User: An arginine sits beside a phenylalanine on a helix of the bacterial Rhs element Vgr protein, at the site addressed by a 74-residue minibinder. How do the two proteins meet?

Target: MTISRPWLGRGGFPPHVVRQPRPATERKLTIGEIAMAQKVFAASVKYDAVRVHKGRFLPGSGDNAMTPFGEMYFPPNEYRDDFSLGADSAKIWFIHEMAHVWQYHLGLCVMCNGITLGFRGGYGEGAPAYDYDPVLDKDKKLPDFNMEQQGDLIAHYFDARHLAGNGKLHARRVGLLPFYEAVLADFLKNPADAKLLPKHARVGR

Starting binder: MSEAARKELESILNEIVKALMSPENDDDKLVEATEELLDWYKRNFPELSNQQIVFKAIVRIVSKVKEVAEELLK

Structure prediction before any mutation:
């Protein structure tokens, strides 16, 4: 399960009421969404092949997005017709999910990595699959991070470099640009290099 | 489903549980065995959607983990 935010819904159905999600409404990426993604992924993604679905990939996934096979699934209350017209948090989330598209297009089994991280507790309390530390991780390269950490590193770099936010979180990420640029140096040079893919599916250090 | 397919499924599930029970340095093996499980469903149940396959695979892994855990507690 690929989760783009450190929050998990708790809305299980009672056992006697089994409800299947409606079939997702499918659309292509918008021009604005492609323009945003190109700022970090350049030509490494087949943008015309990407689909965005209004609906959950798996029942019981709560408010989490999932991007298992190169197509994004957003729960209906989080779906947007165009994430490039949303708040900065929506743009950052979209870039995180595009990182899973990027991983998939380079050959990563995103769904397999998500299942593995899930069984290791990565999406549980505190969502530790996403954790990185700019001090402790200063000497790591991108492949040393799991797929969720990679998604956040790329999305937080996008926030710091390309968004004009004015909040404390944005300012902190701007201050971390040297860290992001060091970790992402090879990615920024050639994002199509499959050697950038995660070397592991571990939760934590 | 054929006898061969059933034996293959059990072999894959045994690999998954082995990787889950040995957490250090086995995450790569867990990813590989999970991929084999998804492929097994695609080959043996081609009518299922990717959503159905993933859901069934997760349920089957949980079921196998419970089965093995109960056996070890005997």
């Amino acid at each position: 399960m690929t989760i783009s935010r450190p929050w998990l819904g708790r809305g299980g159905f009672p056992p006697h009421v089994v409800r299947q999600p409606r079939p997702a409404t499918e659309r292509k990426l918008t021009i604005g969404e492609i323009a945003m993604a190109q700022k970090v992924f350049a030509a490494s993604v087949k943008y015309d092949a990407v689909r965005v679905h209004k609906g959950r990939f798996l029942p019981g996934s709560g408010d989490n997005a999932m991007t298992p096979f190169g197509e994004m699934y957003f729960p209906p209350n989080e779906y947007r017709d165009d994430f490039s017209l949303g708040a900065d948090s929506a743009k950052i989330w979209f870039i995180h999910e595009m990182a899973h598209v990027w991983q998939y297009h380079l050959g990563l089994c995103v769904m397999c990595n998500g299942i593995t991280l899930g069984f290791r507790g990565g999406y549980g309390e505190g969502a530790p699959a996403y954790d990185y530390d700019p001090v402790l991780d200063k000497d790591k390269k991108l492949p040393d991070f799991n797929m969720e950490q990679q998604g956040d590193l790329i999305a937080h770099y996008f926030d710091a470099r390309h968004l004009a936010g004015n909040g404390k979180l944005h300012a902190r990420r701007v201050g971390l640009l040297p860290f992001y640029e060091a970790v992402l140096a090879d990615f920024l040079k050639n994002p199509a290099d499959a050697k950038l893919l995660p070397k592991h599916a571990r939760v934590g250090r | 489903m054929s006898e061969a397919a059933r034996k293959e499924l059990e072999s894959i599930l045994n690999e998954i549980v082995k990787a889950l029970m040995s957490p250090e340095n086995d995450d790569d093996k867990l990813v590989e065995a999970t991929e084999e499980l998804l492929d097994w469903y695609k080959r043996n149940f081609p009518e299922l959607s990717n959503q159905q396959i993933v859901f069934k695979a997760i349920v089957r892994i949980v079921s196998k983990v419970k089965e093995v855990a109960e056996e070890l507690l005997k």

Advisor: That arginine, target Arg120, hydrogen-bonds to the backbone of Ala19 and Leu20 in the binder's first helix. The second helix lies along the target from Cys109 to Thr116, and the third reaches target Phe119 and the loop residues Phe57, Leu58, Pro59 and Phe69. All structures and binding outcomes here are computed, and none is measured. Each candidate carries substitutions in the binder and is compared with the parent, the best design so far.

User: Binder Asp27 forms a salt bridge with target Arg120 and touches Ala201 and Arg202, while binder Asn50 meets target Phe69. How does p.Asp27Trp/p.Asn50Val alter recognition of the target?

Advisor: Predicted recognition worsens, so the parent stays. Trp27 keeps only target Arg202, while Val50 reaches target Phe13, Phe57 and Phe69. The first helix loses its hold on target Phe119 and Arg120, which may explain the decline, though neither substitution can be blamed alone.

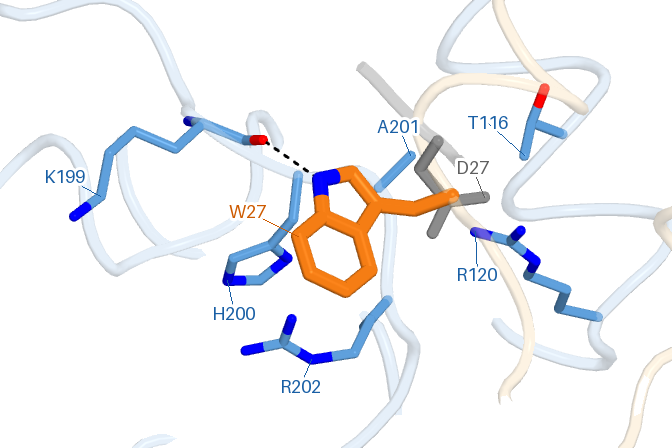
The p.Asp27Trp substitution, with the old side chain gray, the new one orange, and target residues including Arg120, Ala201 and Arg202 blue. These views use one predicted model apiece and draw its polar contacts as dashes; the text goes by what most predictions agree on, which may be fewer bonds.

User: Phe55, in the binder's third helix, rests on target Pro59. Is the p.Phe55Tyr candidate going to bind worse?

Advisor: No, it is predicted to bind about equally, and it is not kept. Tyr55 only grazes target Leu58, suggesting that the ring's contact with the proline contributes little.

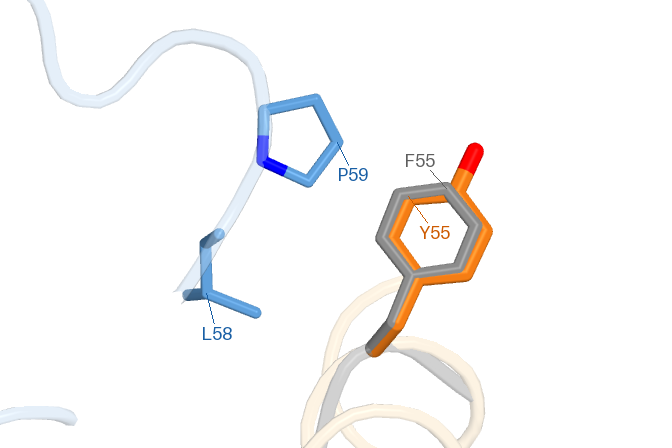
The p.Phe55Tyr substitution near target Leu58 and Pro59, with the old binder laid onto the new pose.

User: Val31, in the binder's second helix, lies against target Asn113 and Thr116. Is binding gained or reduced with p.Val31Met?

Advisor: Greatly reduced, in the prediction. Met31 meets target Ala201 instead, the binder shifts, and both backbone hydrogen bonds to target Arg120 disappear. A long side chain probably cannot fit where the helices approach so closely, and valine stays.

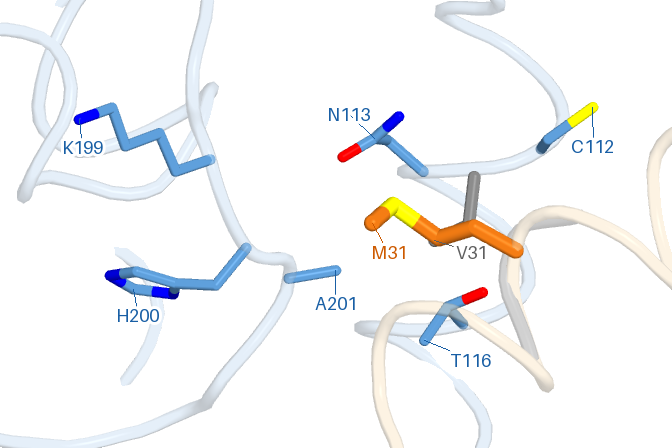
The p.Val31Met substitution with target Asn113, Thr116 and Ala201.

User: Binder Asn25, in a loop, has no steady partner, and Thr34, in the second helix, touches target Cys112 and Ile115. Is p.Asn25Lys/p.Thr34Ile neutral for binding?

Advisor: No, it is predicted to be beneficial, and this candidate becomes the parent. Ile34 keeps both contacts and adds target Thr116, while Lys25 just brushes target Arg120. Replacing a hydroxyl with hydrocarbon plausibly suits this largely nonpolar patch, but the two contributions cannot be separated.

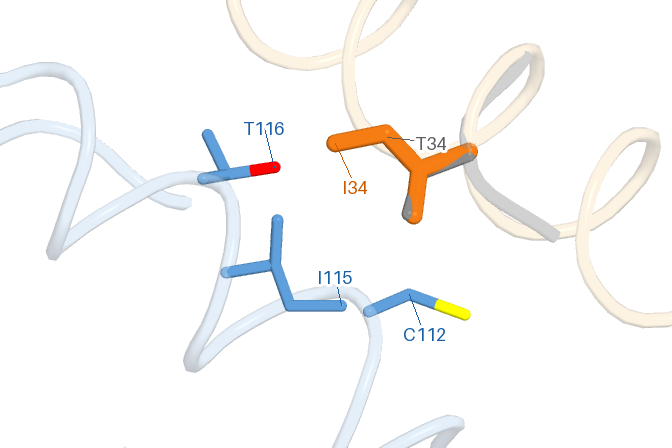
The p.Thr34Ile substitution with target Cys112, Ile115 and Thr116.

User: Binder Leu20 leans on target Phe119 and bonds through its backbone to Arg120, and binder Phe55 meets target Pro59. True or false: p.Leu20Lys/p.Phe55Leu would cost some binding.

Advisor: False; predicted binding is about the same, and the parent stays. Lys20 hardly reaches target Phe119, and Leu55 touches target Leu58 and Pro59. The binder shifts, and its Ala19 and Asp27 release target Arg120. Binder Glu24 forms a salt bridge with that arginine instead, perhaps compensating.

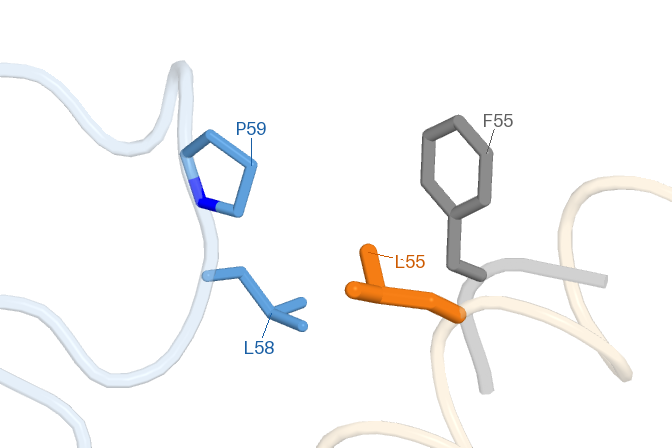
The p.Phe55Leu substitution with target Leu58 and Pro59.

User: Ala4, in the binder's first helix, makes no lasting target contact. Tell me if p.Ala4Glu compromises binding.

Advisor: No, modelled binding is intact. Glu4 also lies away from the target, presumably leaving its charge with little to affect. It is not carried forward.

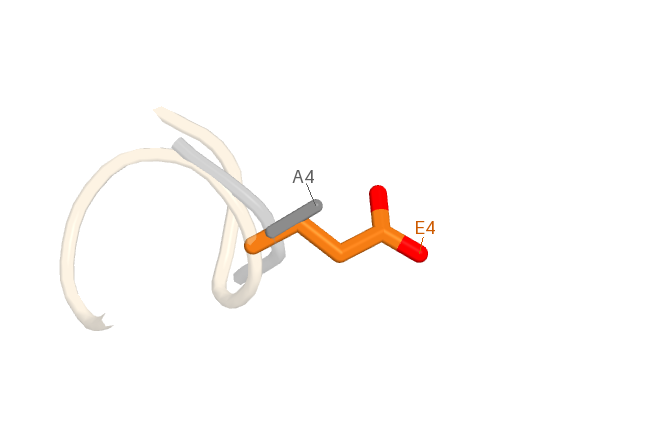
The p.Ala4Glu substitution, with no target residue close enough to draw.

User: Binder Leu38 and Val54, on the second and third helices, share target Met111, and the valine also touches target Phe57, Leu58 and Phe69. How does p.Leu38Ile/p.Val54Phe alter recognition?

Advisor: Computed recognition worsens sharply, and both are dropped. Ile38 only skims target Met111 and Cys112. Phe54 gains target Met66, Pro68 and Ile115 but loses Phe69. The ring may be too bulky, or the isoleucine may branch too near the backbone to reach well, so hydrophobic character alone seems insufficient.

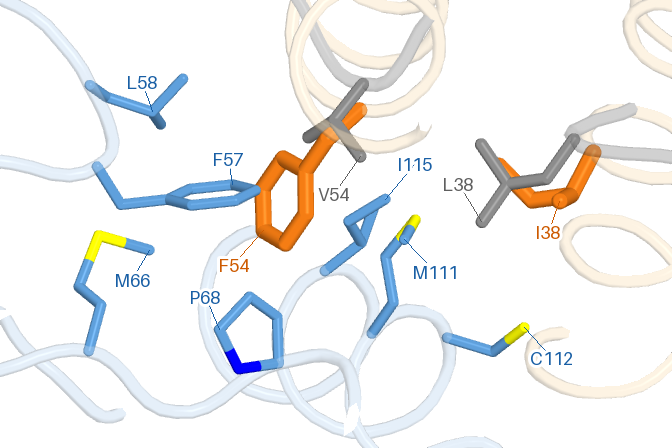
The p.Leu38Ile/p.Val54Phe substitutions with target Phe57, Leu58, Met66, Pro68 and Met111.

User: Gln51, in the binder's third helix, lies against target Phe57 and hydrogen-bonds to its backbone. Is p.Gln51Pro going to bind worse?

Advisor: Yes, it is expected to bind worse, so glutamine stays. Pro51 touches target Phe13, Phe57 and Phe69 but cannot donate a hydrogen bond. The binder shifts and its first helix lets go of target Phe119 and Arg120, losses that probably outweigh the new contacts.

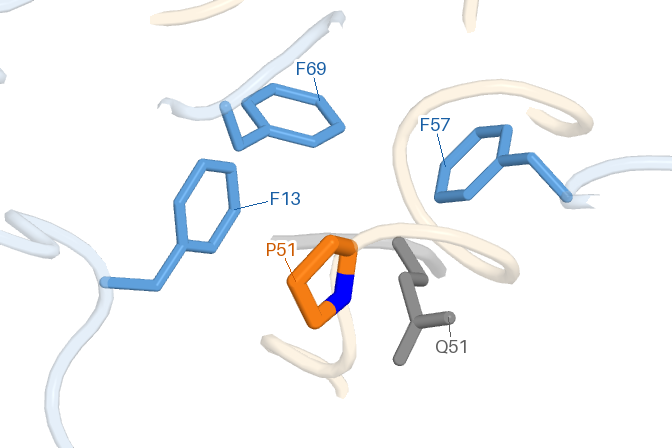
The p.Gln51Pro substitution near target Phe13, Phe57 and Phe69, with the old binder laid onto the new pose.

User: In this parent, binder Val31 touches target Thr116. Is binding gained or reduced with p.Val31Thr?

Advisor: Neither; predicted binding is essentially unchanged, and the parent stands. Thr31 meets target Cys112 and Asn113 and hydrogen-bonds to Thr116. Threonine has nearly valine's shape, and its new bond may only repay the cost of taking a hydroxyl out of water.

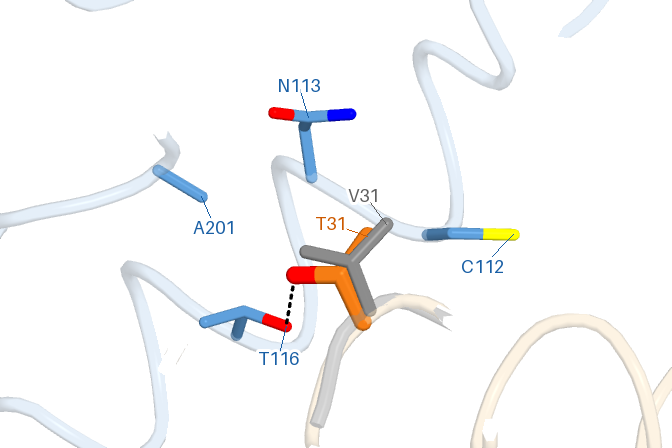
The p.Val31Thr substitution with target Cys112, Asn113 and Thr116.

User: Binder Leu30, in the second helix, sits on target Thr116, and binder Ile61, in the third, on target Phe119. Is p.Leu30Tyr/p.Ile61Val a neutral change?

Advisor: No, it is predicted to be highly detrimental and is discarded. Both positions keep their partners, and Tyr30 adds target Phe119. However, the backbone bonds to target Arg120 vanish, and binder Leu38 trades target Met111 for Trp7. The larger ring may wedge the surfaces apart, though the smaller valine could also matter.

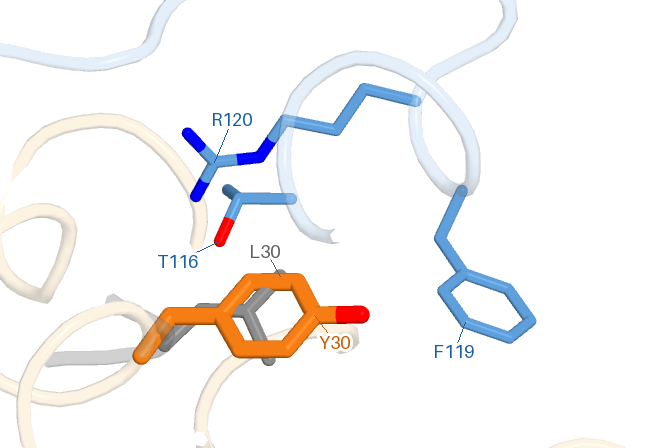
The p.Leu30Tyr substitution with target Thr116, Phe119 and Arg120.

User: Binder Val31 touches target Thr116, and binder Gln51 bonds to the backbone of target Phe57. True or false: p.Val31Tyr/p.Gln51Leu would cost some binding.

Advisor: True, much of the predicted binding is lost, and neither is kept. Tyr31 spreads over target Ile3, Cys112, Asn113 and Thr116. Leu51 touches target Phe57 without the hydrogen bond, and binder Leu38 leaves target Met111. Crowding, the missing bond or both could be responsible.

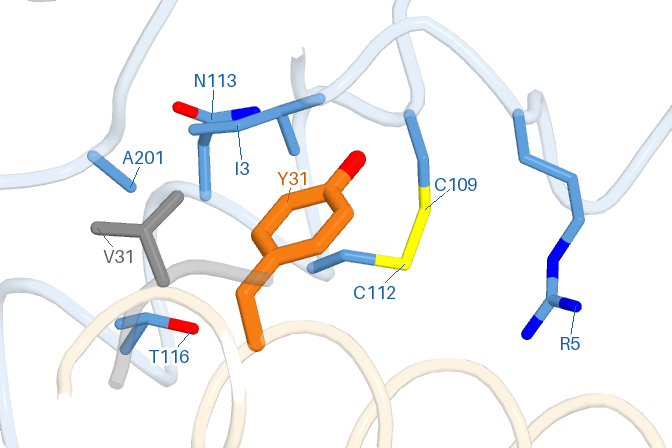
The p.Val31Tyr substitution with target Ile3, Cys112, Asn113 and Thr116.

User: Binder Leu20 engages target Phe119 and Arg120, across the site from where binder Gln51 holds target Phe57. Tell me if p.Leu20Ala/p.Gln51Leu compromises binding.

Advisor: Yes, computed binding is severely compromised, so the parent remains. The candidate cannot be placed reliably on the target, leaving its contacts unknown. Weakening both ends of the interface at once is a possible cause.

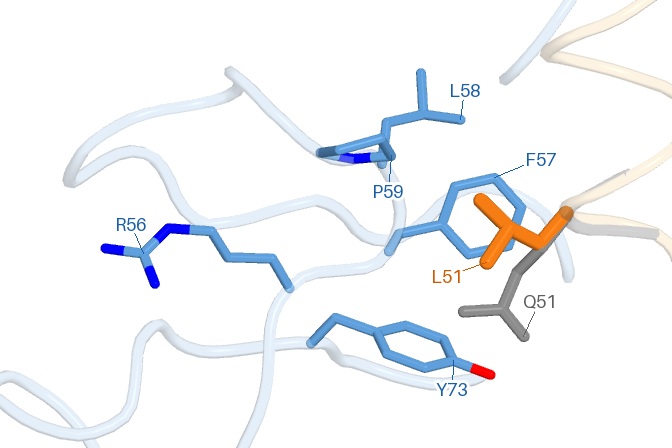
The p.Gln51Leu substitution near target Arg56, Phe57 and Tyr73, with the candidate laid onto the earlier design's pose.

User: How does p.Gln51Ile alone, replacing the glutamine bonded to target Phe57, alter recognition?

Advisor: Predicted recognition becomes far worse, and the substitution is dropped. Ile51 still touches target Phe57, but its side chain cannot bond to the backbone. With no other substitution involved, this points to the hydrogen bond, although isoleucine's branched shape may add to the cost.

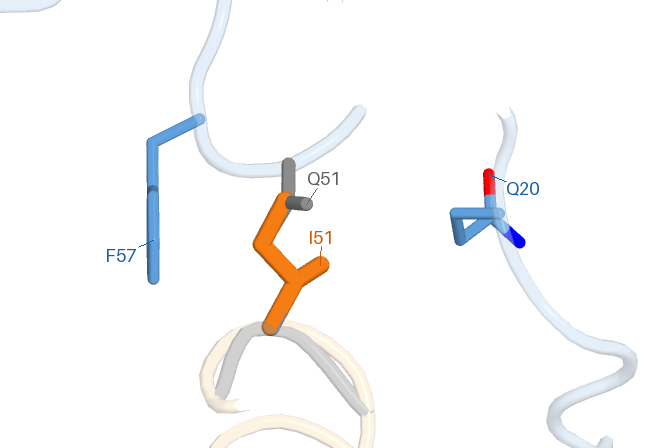
The p.Gln51Ile substitution near target Gln20 and Phe57, with the old binder laid onto the new pose.

User: Asp28, in the binder's second helix, lightly brushes target Lys199 and His200. Is p.Asp28Gln going to bind worse?

Advisor: No, it is predicted to bind better and becomes the parent. Gln28 makes only glancing contact with those residues and target Ala201. Its neighbour Asp27, however, exchanges the salt bridge with target Arg120 for a hydrogen bond to the backbone of target Ala201. The benefit may be indirect, with removal of an adjacent negative charge letting Asp27 settle against this loop.

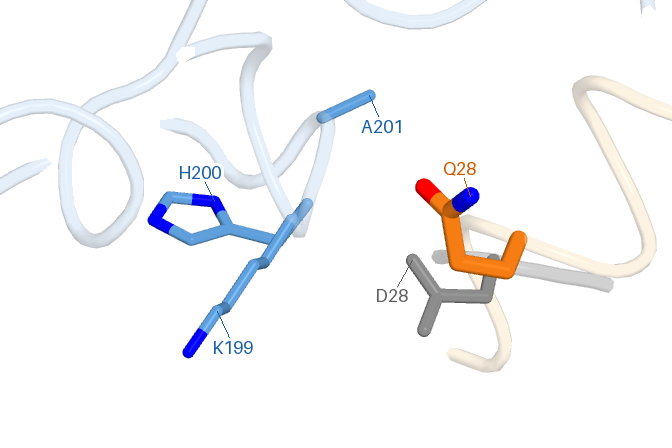
The p.Asp28Gln substitution with target Lys199, His200 and Ala201.

User: Binder Leu20 still engages target Phe119 and Arg120, and binder Gln51 still bonds to target Phe57. Is binding gained or reduced with p.Leu20Phe/p.Gln51His?

Advisor: Neither; modelled binding is about level, and the parent stays. Phe20 preserves leucine's contacts, though binder Ala19 loses its bond to target Arg120. His51 keeps the bond to target Phe57 and adds contact with Tyr73. Histidine can donate a hydrogen bond as glutamine does, which probably explains why it is tolerated.

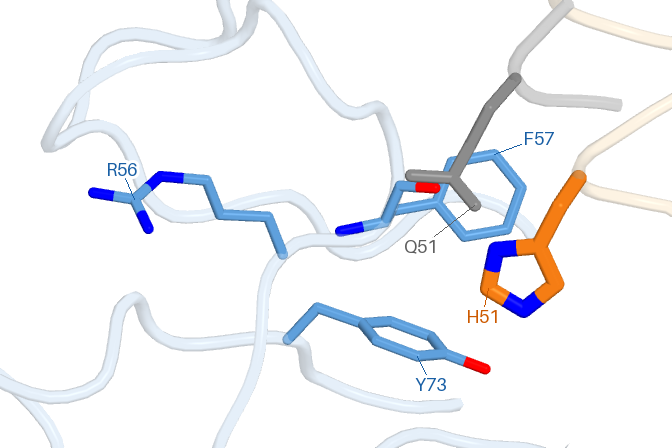
The p.Gln51His substitution with target Arg56, Phe57 and Tyr73.

User: Ser49, in a binder loop, has no regular target partner. Is p.Ser49Thr neutral for binding?

Advisor: Yes, it is predicted to be neutral, and it is not adopted. Thr49 finds no steady partner either, although binder Leu38 picks up target Phe13. A conservative change at the margin probably disturbs little.

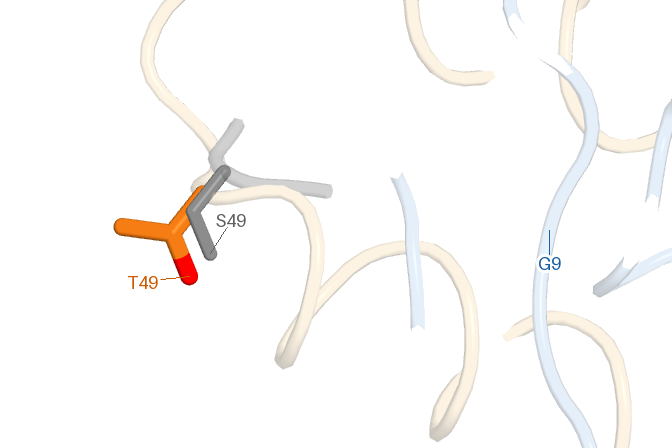
The p.Ser49Thr substitution with target Gly9.

User: Lys42, in the binder's second helix, also lacks a steady contact. True or false: p.Lys42Phe would cost some binding.

Advisor: True, the predicted loss is large, so lysine stays. Phe42 lies against target Pro14 and Val17 and makes a backbone hydrogen bond to His16. The binder shifts, losing links from its Leu20, Asp27 and Asn50 to target Arg120, Ala201 and Phe69, respectively. The new hydrophobic contact may pull it out of a better arrangement.

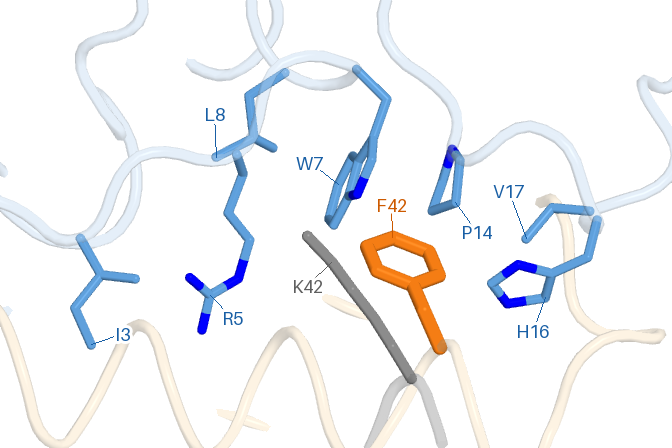
The p.Lys42Phe substitution with target Pro14, His16 and Val17.

User: Binder Val31 now touches target Asn113 and Thr116. Tell me if p.Val31Thr compromises binding in this parent.

Advisor: No, expected binding is intact but no better, so valine stays. Thr31 again meets target Cys112 and Asn113 and bonds to Thr116. Binder Asp27 regains its salt bridge with target Arg120 and gives up the bond to Ala201. Size seems to matter more than polarity at position 31.

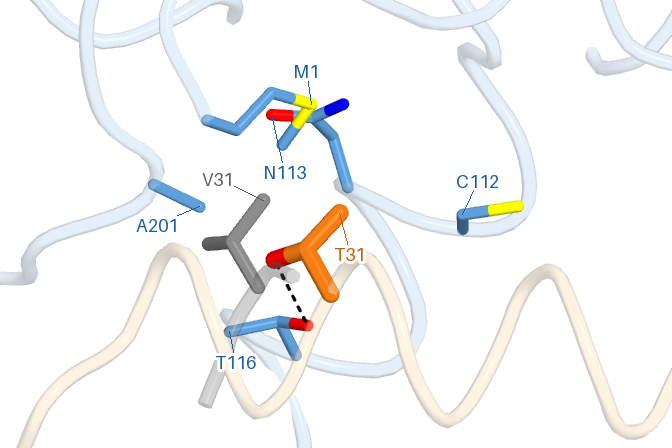
The p.Val31Thr substitution with target Cys112, Asn113, Thr116 and Ala201.

User: Which design comes out best overall?

Advisor: The one carrying p.Asn25Lys/p.Asp28Gln/p.Thr34Ile. It is predicted to bind far better than the starting binder, and its interface is modelled with confidence.

Final binder: MSEAARKELESILNEIVKALMSPEKDDQKLVEAIEELLDWYKRNFPELSNQQIVFKAIVRIVSKVKEVAEELLK

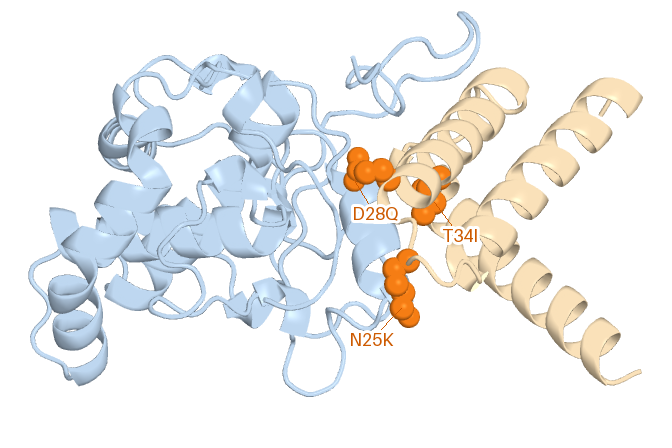
The whole final complex, with the target pale blue, the binder pale orange and the side chains that differ from the start as orange spheres.

User: What does this target want from a binder?

Advisor: The predictions favor a closely fitted hydrophobic centre. Binder Leu30, Val31, Ile34, Leu38 and Ile58 cover the target helix from Met111 to Thr116, and binder Val54 nestles among target Phe57, Leu58, Phe69 and Met111. Binder Leu20, Ile61 and Val62 surround target Phe119. Position 31 suits a small branched side chain, valine or threonine.

They also favor polar anchors at both ends. At one, binder position 51 needs a hydrogen-bond donor, glutamine or histidine, for the backbone of target Phe57. At the other, the backbone of binder Ala19 and Leu20 holds target Arg120, while binder Asp27, beside an uncharged Gln28, bonds to target Ala201 and forms a salt bridge with Arg202.

They disfavor long side chains at binder position 31, nonpolar ones at 51 and phenylalanine at 42. Aromatic rings at 30 and 54 are also suspect, though each appears only alongside another substitution. On this target, extra contacts tend to lower predicted binding when they displace the existing anchors.